# Designing a minibinder against a nuclear transport factor 2 family protein

The target is a nuclear transport factor 2 family protein from *Iamia*.

Target sequence: MPTPEPTDVTAALWDAVYAHDWDRIASHLGDEAIYLDVPTGPSTAAVGPKAIVGRLQLGLEPLAGHEHIEGRVVCTGDVVMVEHAERWIWGTGEEVVLPFCSVHRVEGDRVVLWKDYWNYGTLLDAAPEWWKERLFSADLWWLTDVTGDPRL

Starting binder sequence: DDDDKEKKELKFKLFKILYRLAFFFGGDADKDDDDDPDDDEVKEYRELKREVRAALRLMSRDDGLDPDDLKELLEALENLMDRVREYRRRRRRR

Co-folded model of the target and the binder:
């Protein structure tokens, strides 16, 4: 009944991500939530729970292991910044630890802005060619250009 | 309006190609660049990298381009995509 703290909302979102619980991920996102990876920028974002889940599934669903390495959380007003890392494990034996920073804006009990800052070169160096080929050939139905959107 | 809708559809196709091309840049390629006496593969990689980098800068540019300009750009990027795909295919066979 009470409005949750922004940090509780983002913690629940990340719990859902590492559980690969796509319905629960969607339940934590606003109807017009913006997700983007900073290395590829706002021209290739996903908007809304369905698109965001589709984008996340593209990279994460093939993994054999996906583990959260929690770190520092800072919150001011409705903005939460999370310093963390994650371990990706592919079934073919490749493994990488990816440090990243996430910036969220929370409204009520929903995340409405989600930006991930990371070094995609680290991922691409470690990832197997079959995984990169899947992304290179994927149907990018979720892709939305939000460049210049004032919500960013 | 109809012009804005057409531009949006063309940009959607263009940004999909640019997103795929972003996965061409792998890791520490520049850091691992050595003085291999056979530099044909290194030259091809550097040329493709330069072209992909130039194409990615379009993601931030003013979109004063009309639909005919966007169609021409889309055609050029589709050709670049084919070259990148062919390069990746040849590299895996070695």
């Amino acid at each position: 009944m009470p409005t949750p703290e922004p940090t509780d909302v983002t913690a629940a979102l990340w719990d859902a991500v590492y559980a690969h619980d796509w319905d629960r991920i969607a339940s934590h996102l606003g109807d017009e939530a913006i997700y983007l990876d900073v290395p590829t920028g706002p021209s290739t974002a996903a908007v809304g729970p369905k698109a965001i889940v589709g984008r996340l599934q593209l990279g994460l669903e093939p993994l054999a292991g996906h583990e959260h390495i929690e770190g520092r959380v800072v919150c001011t007003g409705d903005v939460v910044m999370v310093e963390h890392a994650e371990r990706w494990i592919w079934g073919t034996g490749e493994e990488v630890v990816l440090p990243f920073c996430s910036v969220h804006r929370v409204e009520g009990d929903r995340v409405v802005l989600w930006k991930d800052y990371w070094n995609y070169g680290t991922l691409l160096d470690a990832a197997p060619e079959w995984w990169k080929e899947r992304l290179f050939s994927a149907d990018l139905w979720w892709l939305t250009d939000v460049t210049g959107d004032p919500r960013l | 309006d109809d012009d804005d809708k057409e531009k949006k559809e063309l940009k959607f196709k263009l940004f999909k190609i640019l997103y795929r091309l972003a996965f061409f840049f792998g890791g520490d390629a520049d850091k691992d660049d050595d003085d291999d006496p056979d530099d044909d593969e290194v030259k091809e990689y550097r040329e493709l990298k330069r072209e992909v980098r130039a194409a990615l800068r379009l993601m931030s540019r003013d979109d004063g381009l009309d639909p005919d300009d966007l169609k021409e750009l889309l055609e050029a990027l589709e050709n670049l995509m084919d070259r990148v795909r062919e390069y990746r295919r040849r590299r895996r066979r070695r």

Every structure and outcome here reflects a computed prediction of the interface, not a laboratory measurement.

## Trial 1: F15N/F23A/R88M

With F15N/F23A/R88M, predicted binding improves relative to the starting sequence. In binder helix 1, Asn15 only grazes target Ser43 and Asp145, where Phe15 packed, and Ala23 keeps target Leu135 but releases Leu124. In helix 3, Met88 gives up arginine's salt bridges to target Glu129 and Glu133 and rests against Glu133 and Phe136.

Elsewhere, binder Met59 leaves target Thr44, while binder Phe24 gains target Glu129, Lys132 and Glu133. Smaller side chains may let helix 1 settle differently, though no single swap can be credited. This variant becomes the parent sequence, the base for further swaps until bettered.

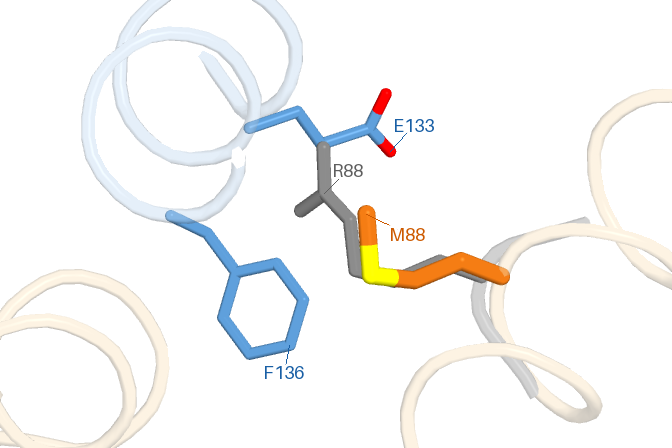
R88M beside target Glu133 and Phe136, with the old binder laid onto the new pose (old side chain gray, new one orange, target residues blue). The close-ups each come from a single predicted structure, whose polar contacts are dashed; the description keeps to bonds found in a majority of the models.

## Trial 2: Y19T

Variant Y19T, modelled against the target, shows a large loss in affinity. Tyr19, in binder helix 1, nestles among target Thr44, Leu140, Trp142 and Leu143 and hydrogen-bonds to Arg55. With threonine, the binder cannot be placed reliably. The short side chain probably cannot fill this largely hydrophobic site, and Tyr19 stays.

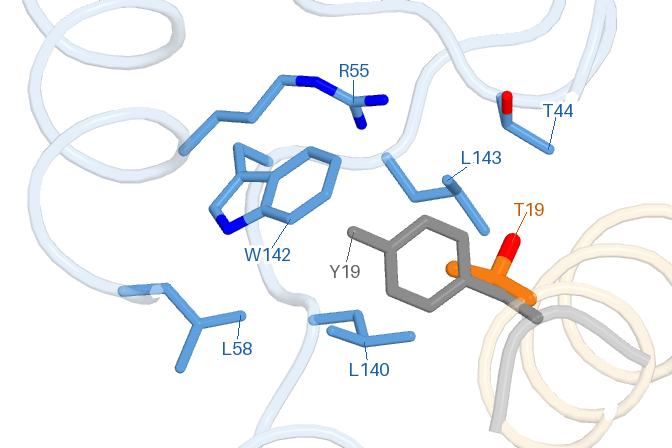
Y19T with target Thr44, Arg55, Leu140, Trp142 and Leu143.

## Trial 3: A29K/L73Q

After A29K/L73Q, the predicted affinity is higher. In the binder's loop, Lys29 touches target Asp125 and forms a backbone hydrogen bond to it, just as alanine did. Binder position 73, in helix 3, has no lasting target contact before or after. The contacts do not explain the gain, although a positive charge may suit the acidic neighborhood of position 29. Both swaps are carried forward.

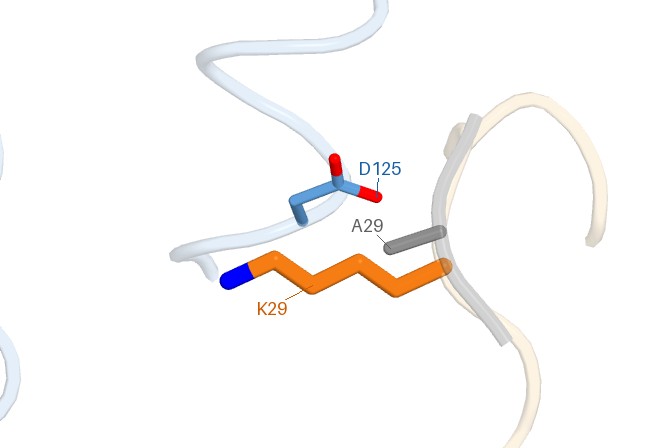
A29K beside target Asp125.

## Trial 4: A22K

With A22K, computed binding improves over the parent sequence. Ala22, in binder helix 1, brushes target Tyr120 and Leu124; lysine also reaches Pro39 and Thr40, just as lightly. Its length or charge may help, but such faint contacts leave the cause uncertain. Lys22 joins the parent sequence.

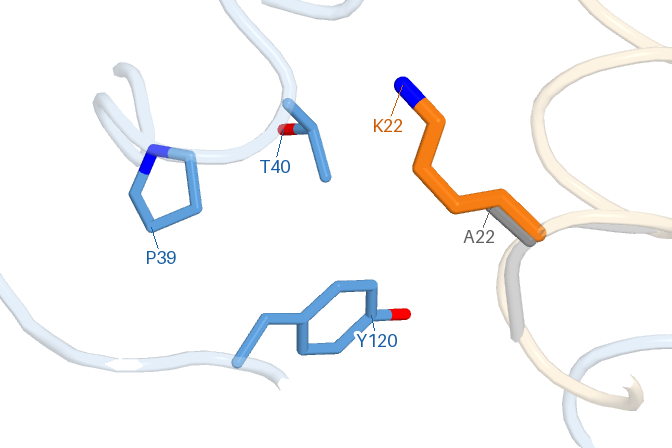
A22K with target Pro39, Thr40 and Tyr120.

## Trial 5: K31N/M81V

Variant K31N/M81V shows essentially no change in predicted affinity. Binder loop residue 31 loses its salt bridge to target Glu129, while Val81 in helix 3 meets target Phe136 as methionine did. Binder Asp28 also gains target Gly121. The bridge seems dispensable in this combination. Neither swap is kept.

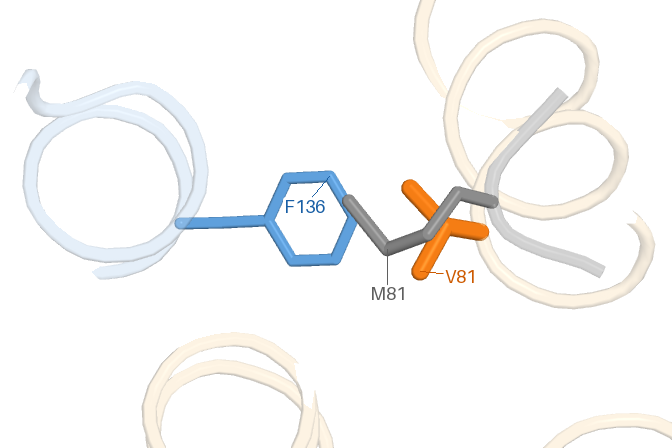
M81V beside target Phe136.

## Trial 6: K16V/R20M

After K16V/R20M, the expected affinity is far lower. In the parent's helix 1, Lys16 lies against target Leu140, while Arg20 contacts target Phe136 and Leu140 and hydrogen-bonds to the backbone of Phe136 and Ala138. The variant yields no trustworthy bound structure. Methionine's side chain cannot donate those bonds, a plausible cause, but Val16 may contribute. Both swaps are dropped.

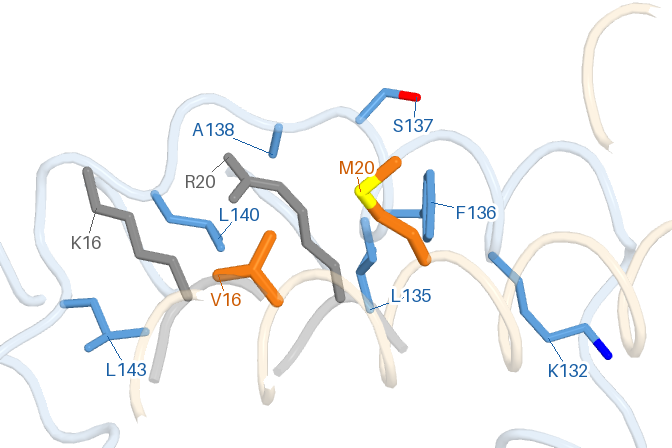
K16V/R20M laid onto the earlier design's pose, near target Phe136, Ala138 and Leu140.

## Trial 7: R20G

With R20G, predicted binding deteriorates. Glycine loses arginine's hydrogen bonds and packing, and merely skims target Leu135 and Phe136. This lone swap shows that binder Arg20 matters, probably through those contacts, although glycine may also loosen helix 1. Arg20 stays.

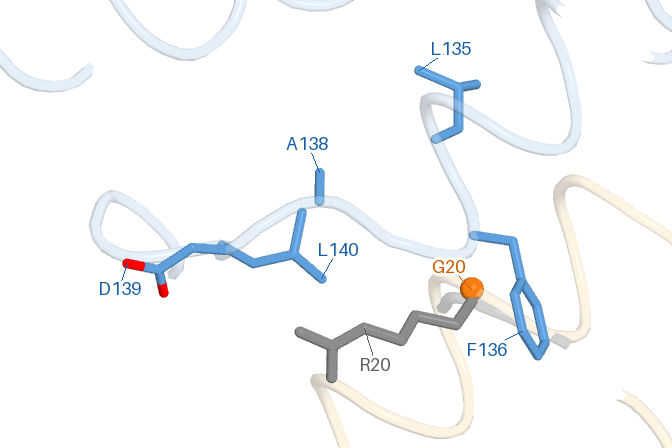
R20G with target Leu135, Phe136, Ala138 and Leu140.

## Trial 8: R20H/A23L/R92H

Variant R20H/A23L/R92H shows a large loss in computed affinity. Binder His20 preserves arginine's packing partners but bonds to the target backbone at Leu135 and Phe136, abandoning Ala138. Binder Leu23 adds target Tyr120 and Phe136 to alanine's contact with Leu135. In helix 3, His92 exchanges a salt bridge with target Glu133 for contact with Glu129.

Neighbors shift too: binder Lys16 gains a salt bridge to target Asp139, and binder Phe24 loses target Glu129 and Lys132. Helix 1 may sit less favorably, but the swaps' effects cannot be separated. None is kept.

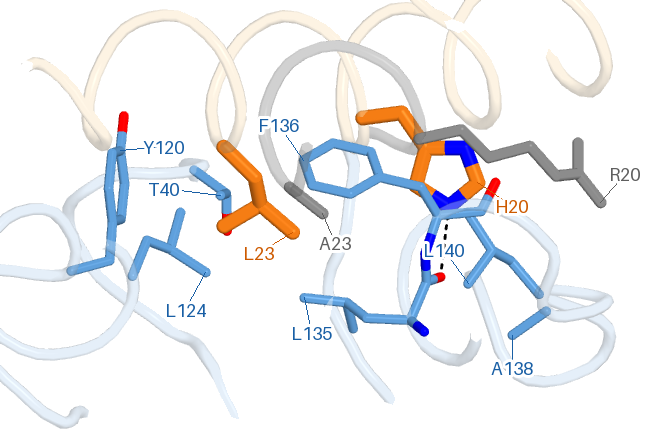
R20H/A23L with target Tyr120, Leu135, Phe136 and Ala138.

## Trial 9: F24L

After F24L, the predicted affinity is about the same. In binder helix 1, Leu24 retains target Lys132 and Glu133 and trades Glu129 for Phe136, while binder Tyr19 loses target Leu143. Hydrophobic bulk apparently suffices at position 24 without a ring. The parent sequence stands.

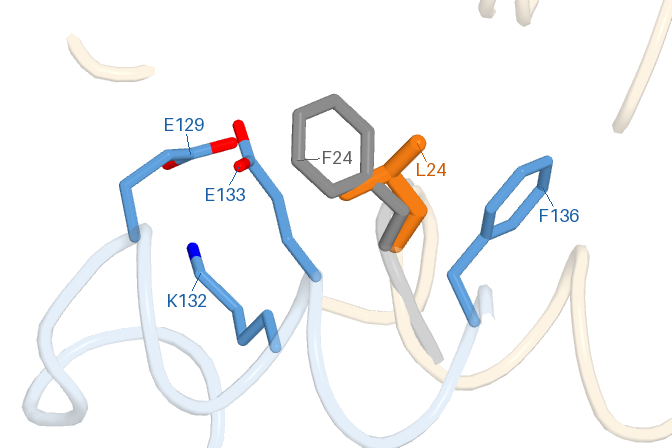
F24L with target Glu129, Lys132, Glu133 and Phe136.

## Trial 10: F12R/K16R/K22N

With F12R/K16R/K22N, modelled binding remains much the same. Along binder helix 1, Arg12 loses phenylalanine's contact with target Leu143. Arg16 picks up that leucine, keeps target Leu140 and adds a hydrogen bond to its backbone. Asn22 settles against target Tyr120 in place of lysine's glancing contacts. Gains may offset losses, and the swaps are not adopted.

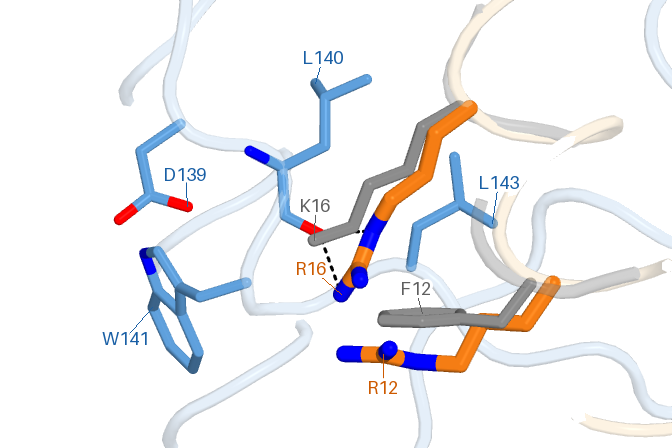
F12R/K16R with target Asp139, Leu140, Trp141 and Leu143.

## Trial 11: D28I/K29R/M81Q

Variant D28I/K29R/M81Q shows a loss in predicted affinity. In the binder's loop, Ile28 removes a negative charge near target Asp125 and touches Gly121, while Arg29 adds a salt bridge and another hydrogen bond to Asp125. These seemingly helpful changes do not explain the result. Binder Gln81 still meets target Phe136, though its polar amide may suit the ring less than methionine or valine. Binder Phe24 also loses target Glu129. The swaps are discarded.

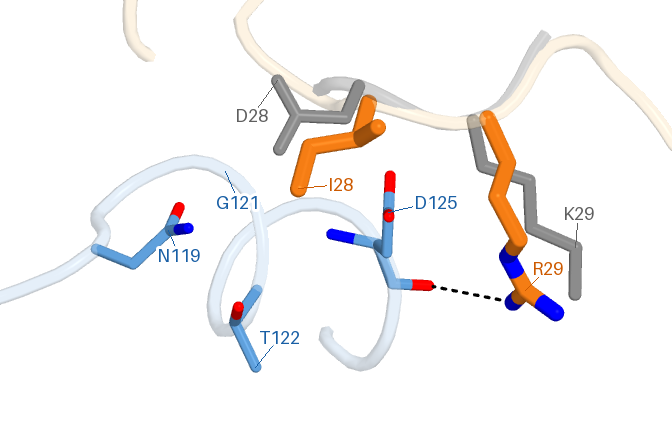
D28I/K29R with target Asn119, Gly121, Thr122 and Asp125.

## Trial 12: R91K

After R91K, the computed affinity is roughly the same. In binder helix 3, Lys91 keeps arginine's packing and salt bridge with target Glu129 but loses the bridge to Glu133, which therefore seems to add little. The parent sequence retains Arg91.

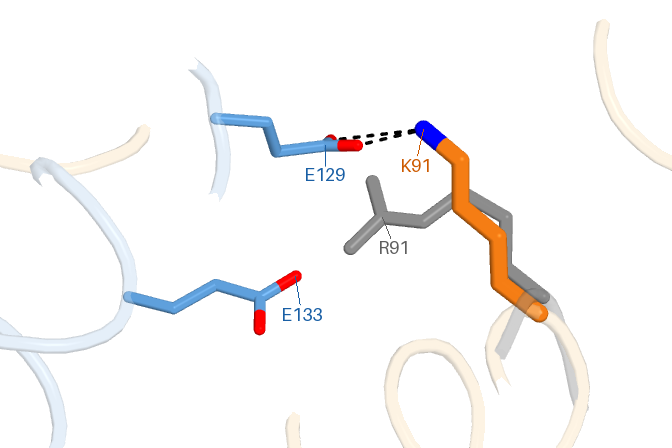
R91K beside target Glu129 and Glu133.

## Trial 13: Y19F/F24L

With Y19F/F24L, predicted binding is essentially unchanged. Binder Phe19 loses the hydrogen bond to target Arg55 and contact with Leu143, but keeps Thr44, Leu140 and Trp142 and adds Leu58 and Leu135. Binder Leu24 behaves as in trial 9. Tyrosine's ring appears to matter more than its hydroxyl. Neither swap is retained.

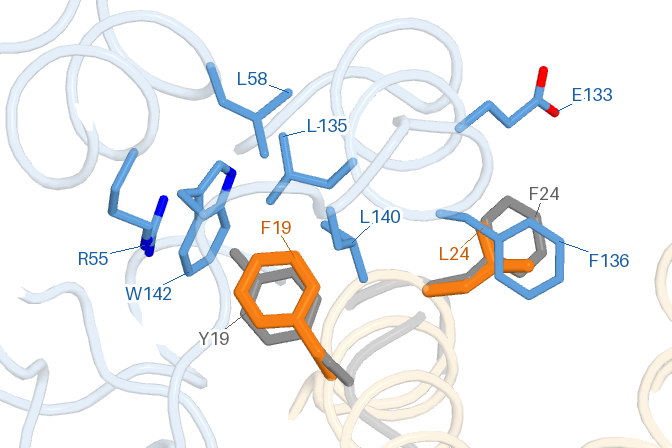
Y19F/F24L with target Arg55, Leu58, Glu133, Phe136 and Trp142.

## Trial 14: Y19F/E86A/M88L

Variant Y19F/E86A/M88L shows little change in modelled affinity. Binder Phe19 again gives up target Arg55 and Leu143 and gains Leu58. In helix 3, neither Glu86 nor Ala86 steadily engages the target, and Leu88 meets target Glu133 and Phe136 as methionine did. Leucine seems an adequate hydrophobic substitute, but the parent sequence stands.

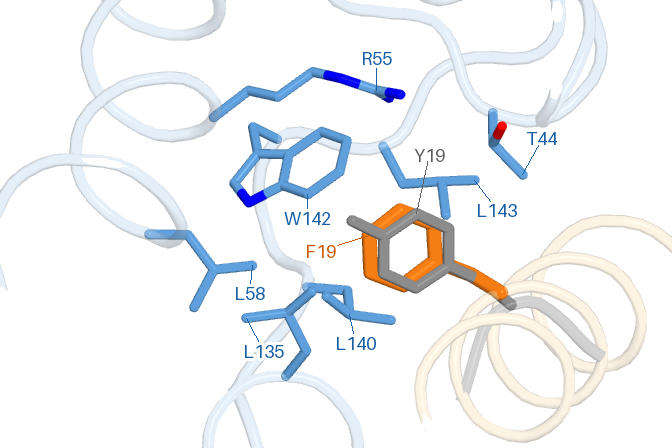
Y19F with target Thr44, Arg55, Leu58, Leu140 and Trp142.

## Trial 15: Y19K/R91E

After Y19K/R91E, the predicted affinity is far lower. No dependable complex emerges, so any explanation rests on the parent's contacts. Binder Lys19 would replace a ring with a charge beside target Leu140 and Trp142, and binder Glu91 would face target Glu129 and Glu133 with like charge instead of salt bridges. Either could be costly, and both are rejected.

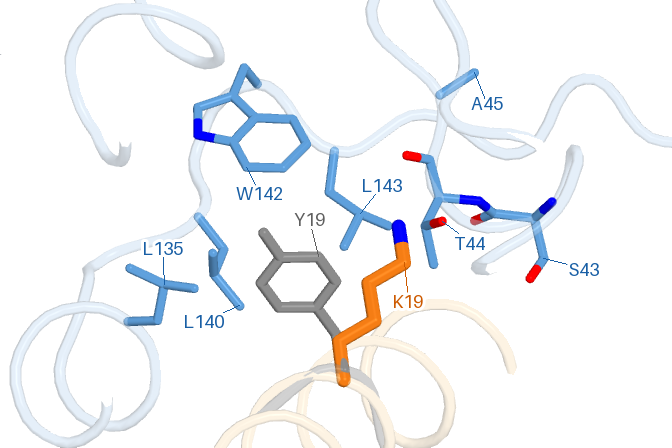
Y19K laid onto the earlier design's pose, near target Thr44, Leu140, Trp142 and Leu143.

## Trial 16: M88G

With M88G, computed binding deteriorates sharply. Glycine loses methionine's hold on target Glu133 and Phe136. Binder Phe24 also parts from target Glu129, Lys132 and Glu133, although binder Lys22 gains a hydrogen bond to the backbone of target Thr40. A substantial side chain at position 88 probably supports this whole patch, and glycine may also weaken helix 3. Met88 stays.

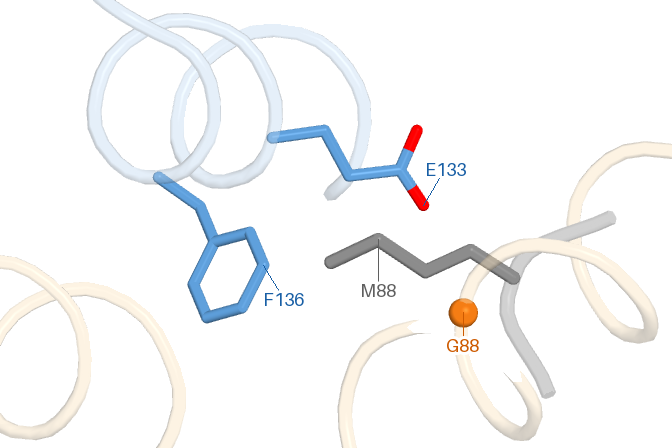
M88G beside target Glu133 and Phe136.

## Trial 17: L21M/G27K

Variant L21M/G27K shows a large loss in predicted affinity. In binder helix 1, Met21 loses leucine's light touch on target Phe136. In the loop, Lys27 lies against target Asp125 and forms a backbone hydrogen bond to it, where glycine only grazed Gly121, Leu124 and Asp125. Binder Phe24 again loses its target contacts. The loop may need glycine's flexibility, though neither swap is tested alone. Both are dropped.

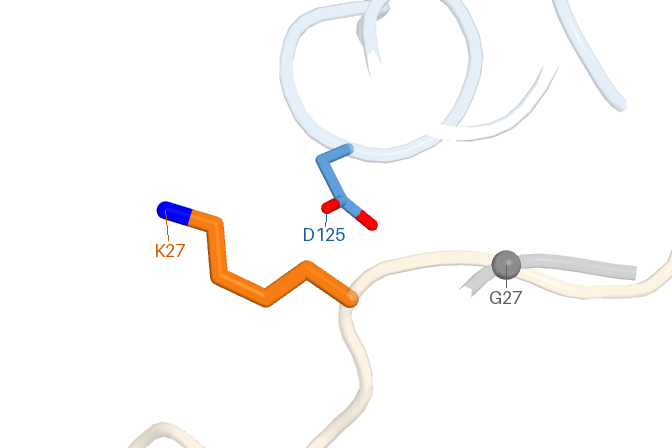
G27K beside target Asp125, with the old binder laid onto the new pose.

## The final design

The best design carries F15N/A22K/F23A/A29K/L73Q/R88M, from trials 1, 3 and 4, and is predicted to bind far better than the start, with a confidently modelled interface.

Final sequence: DDDDKEKKELKFKLNKILYRLKAFFGGDKDKDDDDDPDDDEVKEYRELKREVRAALRLMSRDDGLDPDDLKEQLEALENLMDRVREYMRRRRRR

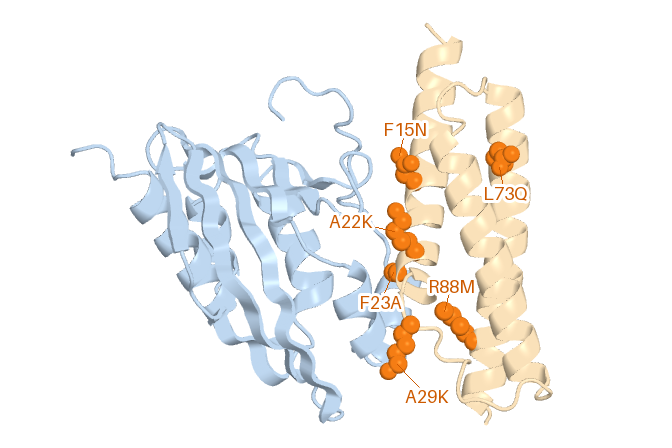
The final complex, with the target pale blue, the binder pale orange and side chains that differ from the start as orange spheres.

## What this target wants from a binder

The predictions favor an aromatic ring at binder position 19, against target Leu140 and Trp142, and arginine at 20, reaching the target backbone at Phe136 and Ala138. They favor hydrophobic bulk near target Glu133 and Phe136: phenylalanine or leucine at binder position 24 and methionine or leucine at 88. Lysine is preferred to alanine at 22. Combined swaps suggest, less firmly, a small residue at 23, glycine at 27, lysine at 29 and a positive charge at 91 facing target Glu129.

The predictions disfavor threonine, and probably lysine, at binder position 19, replacement of Arg20, and glycine at 88. Added salt bridges or hydrogen bonds do not ensure better predicted binding, particularly when binder Phe24 loses its packing.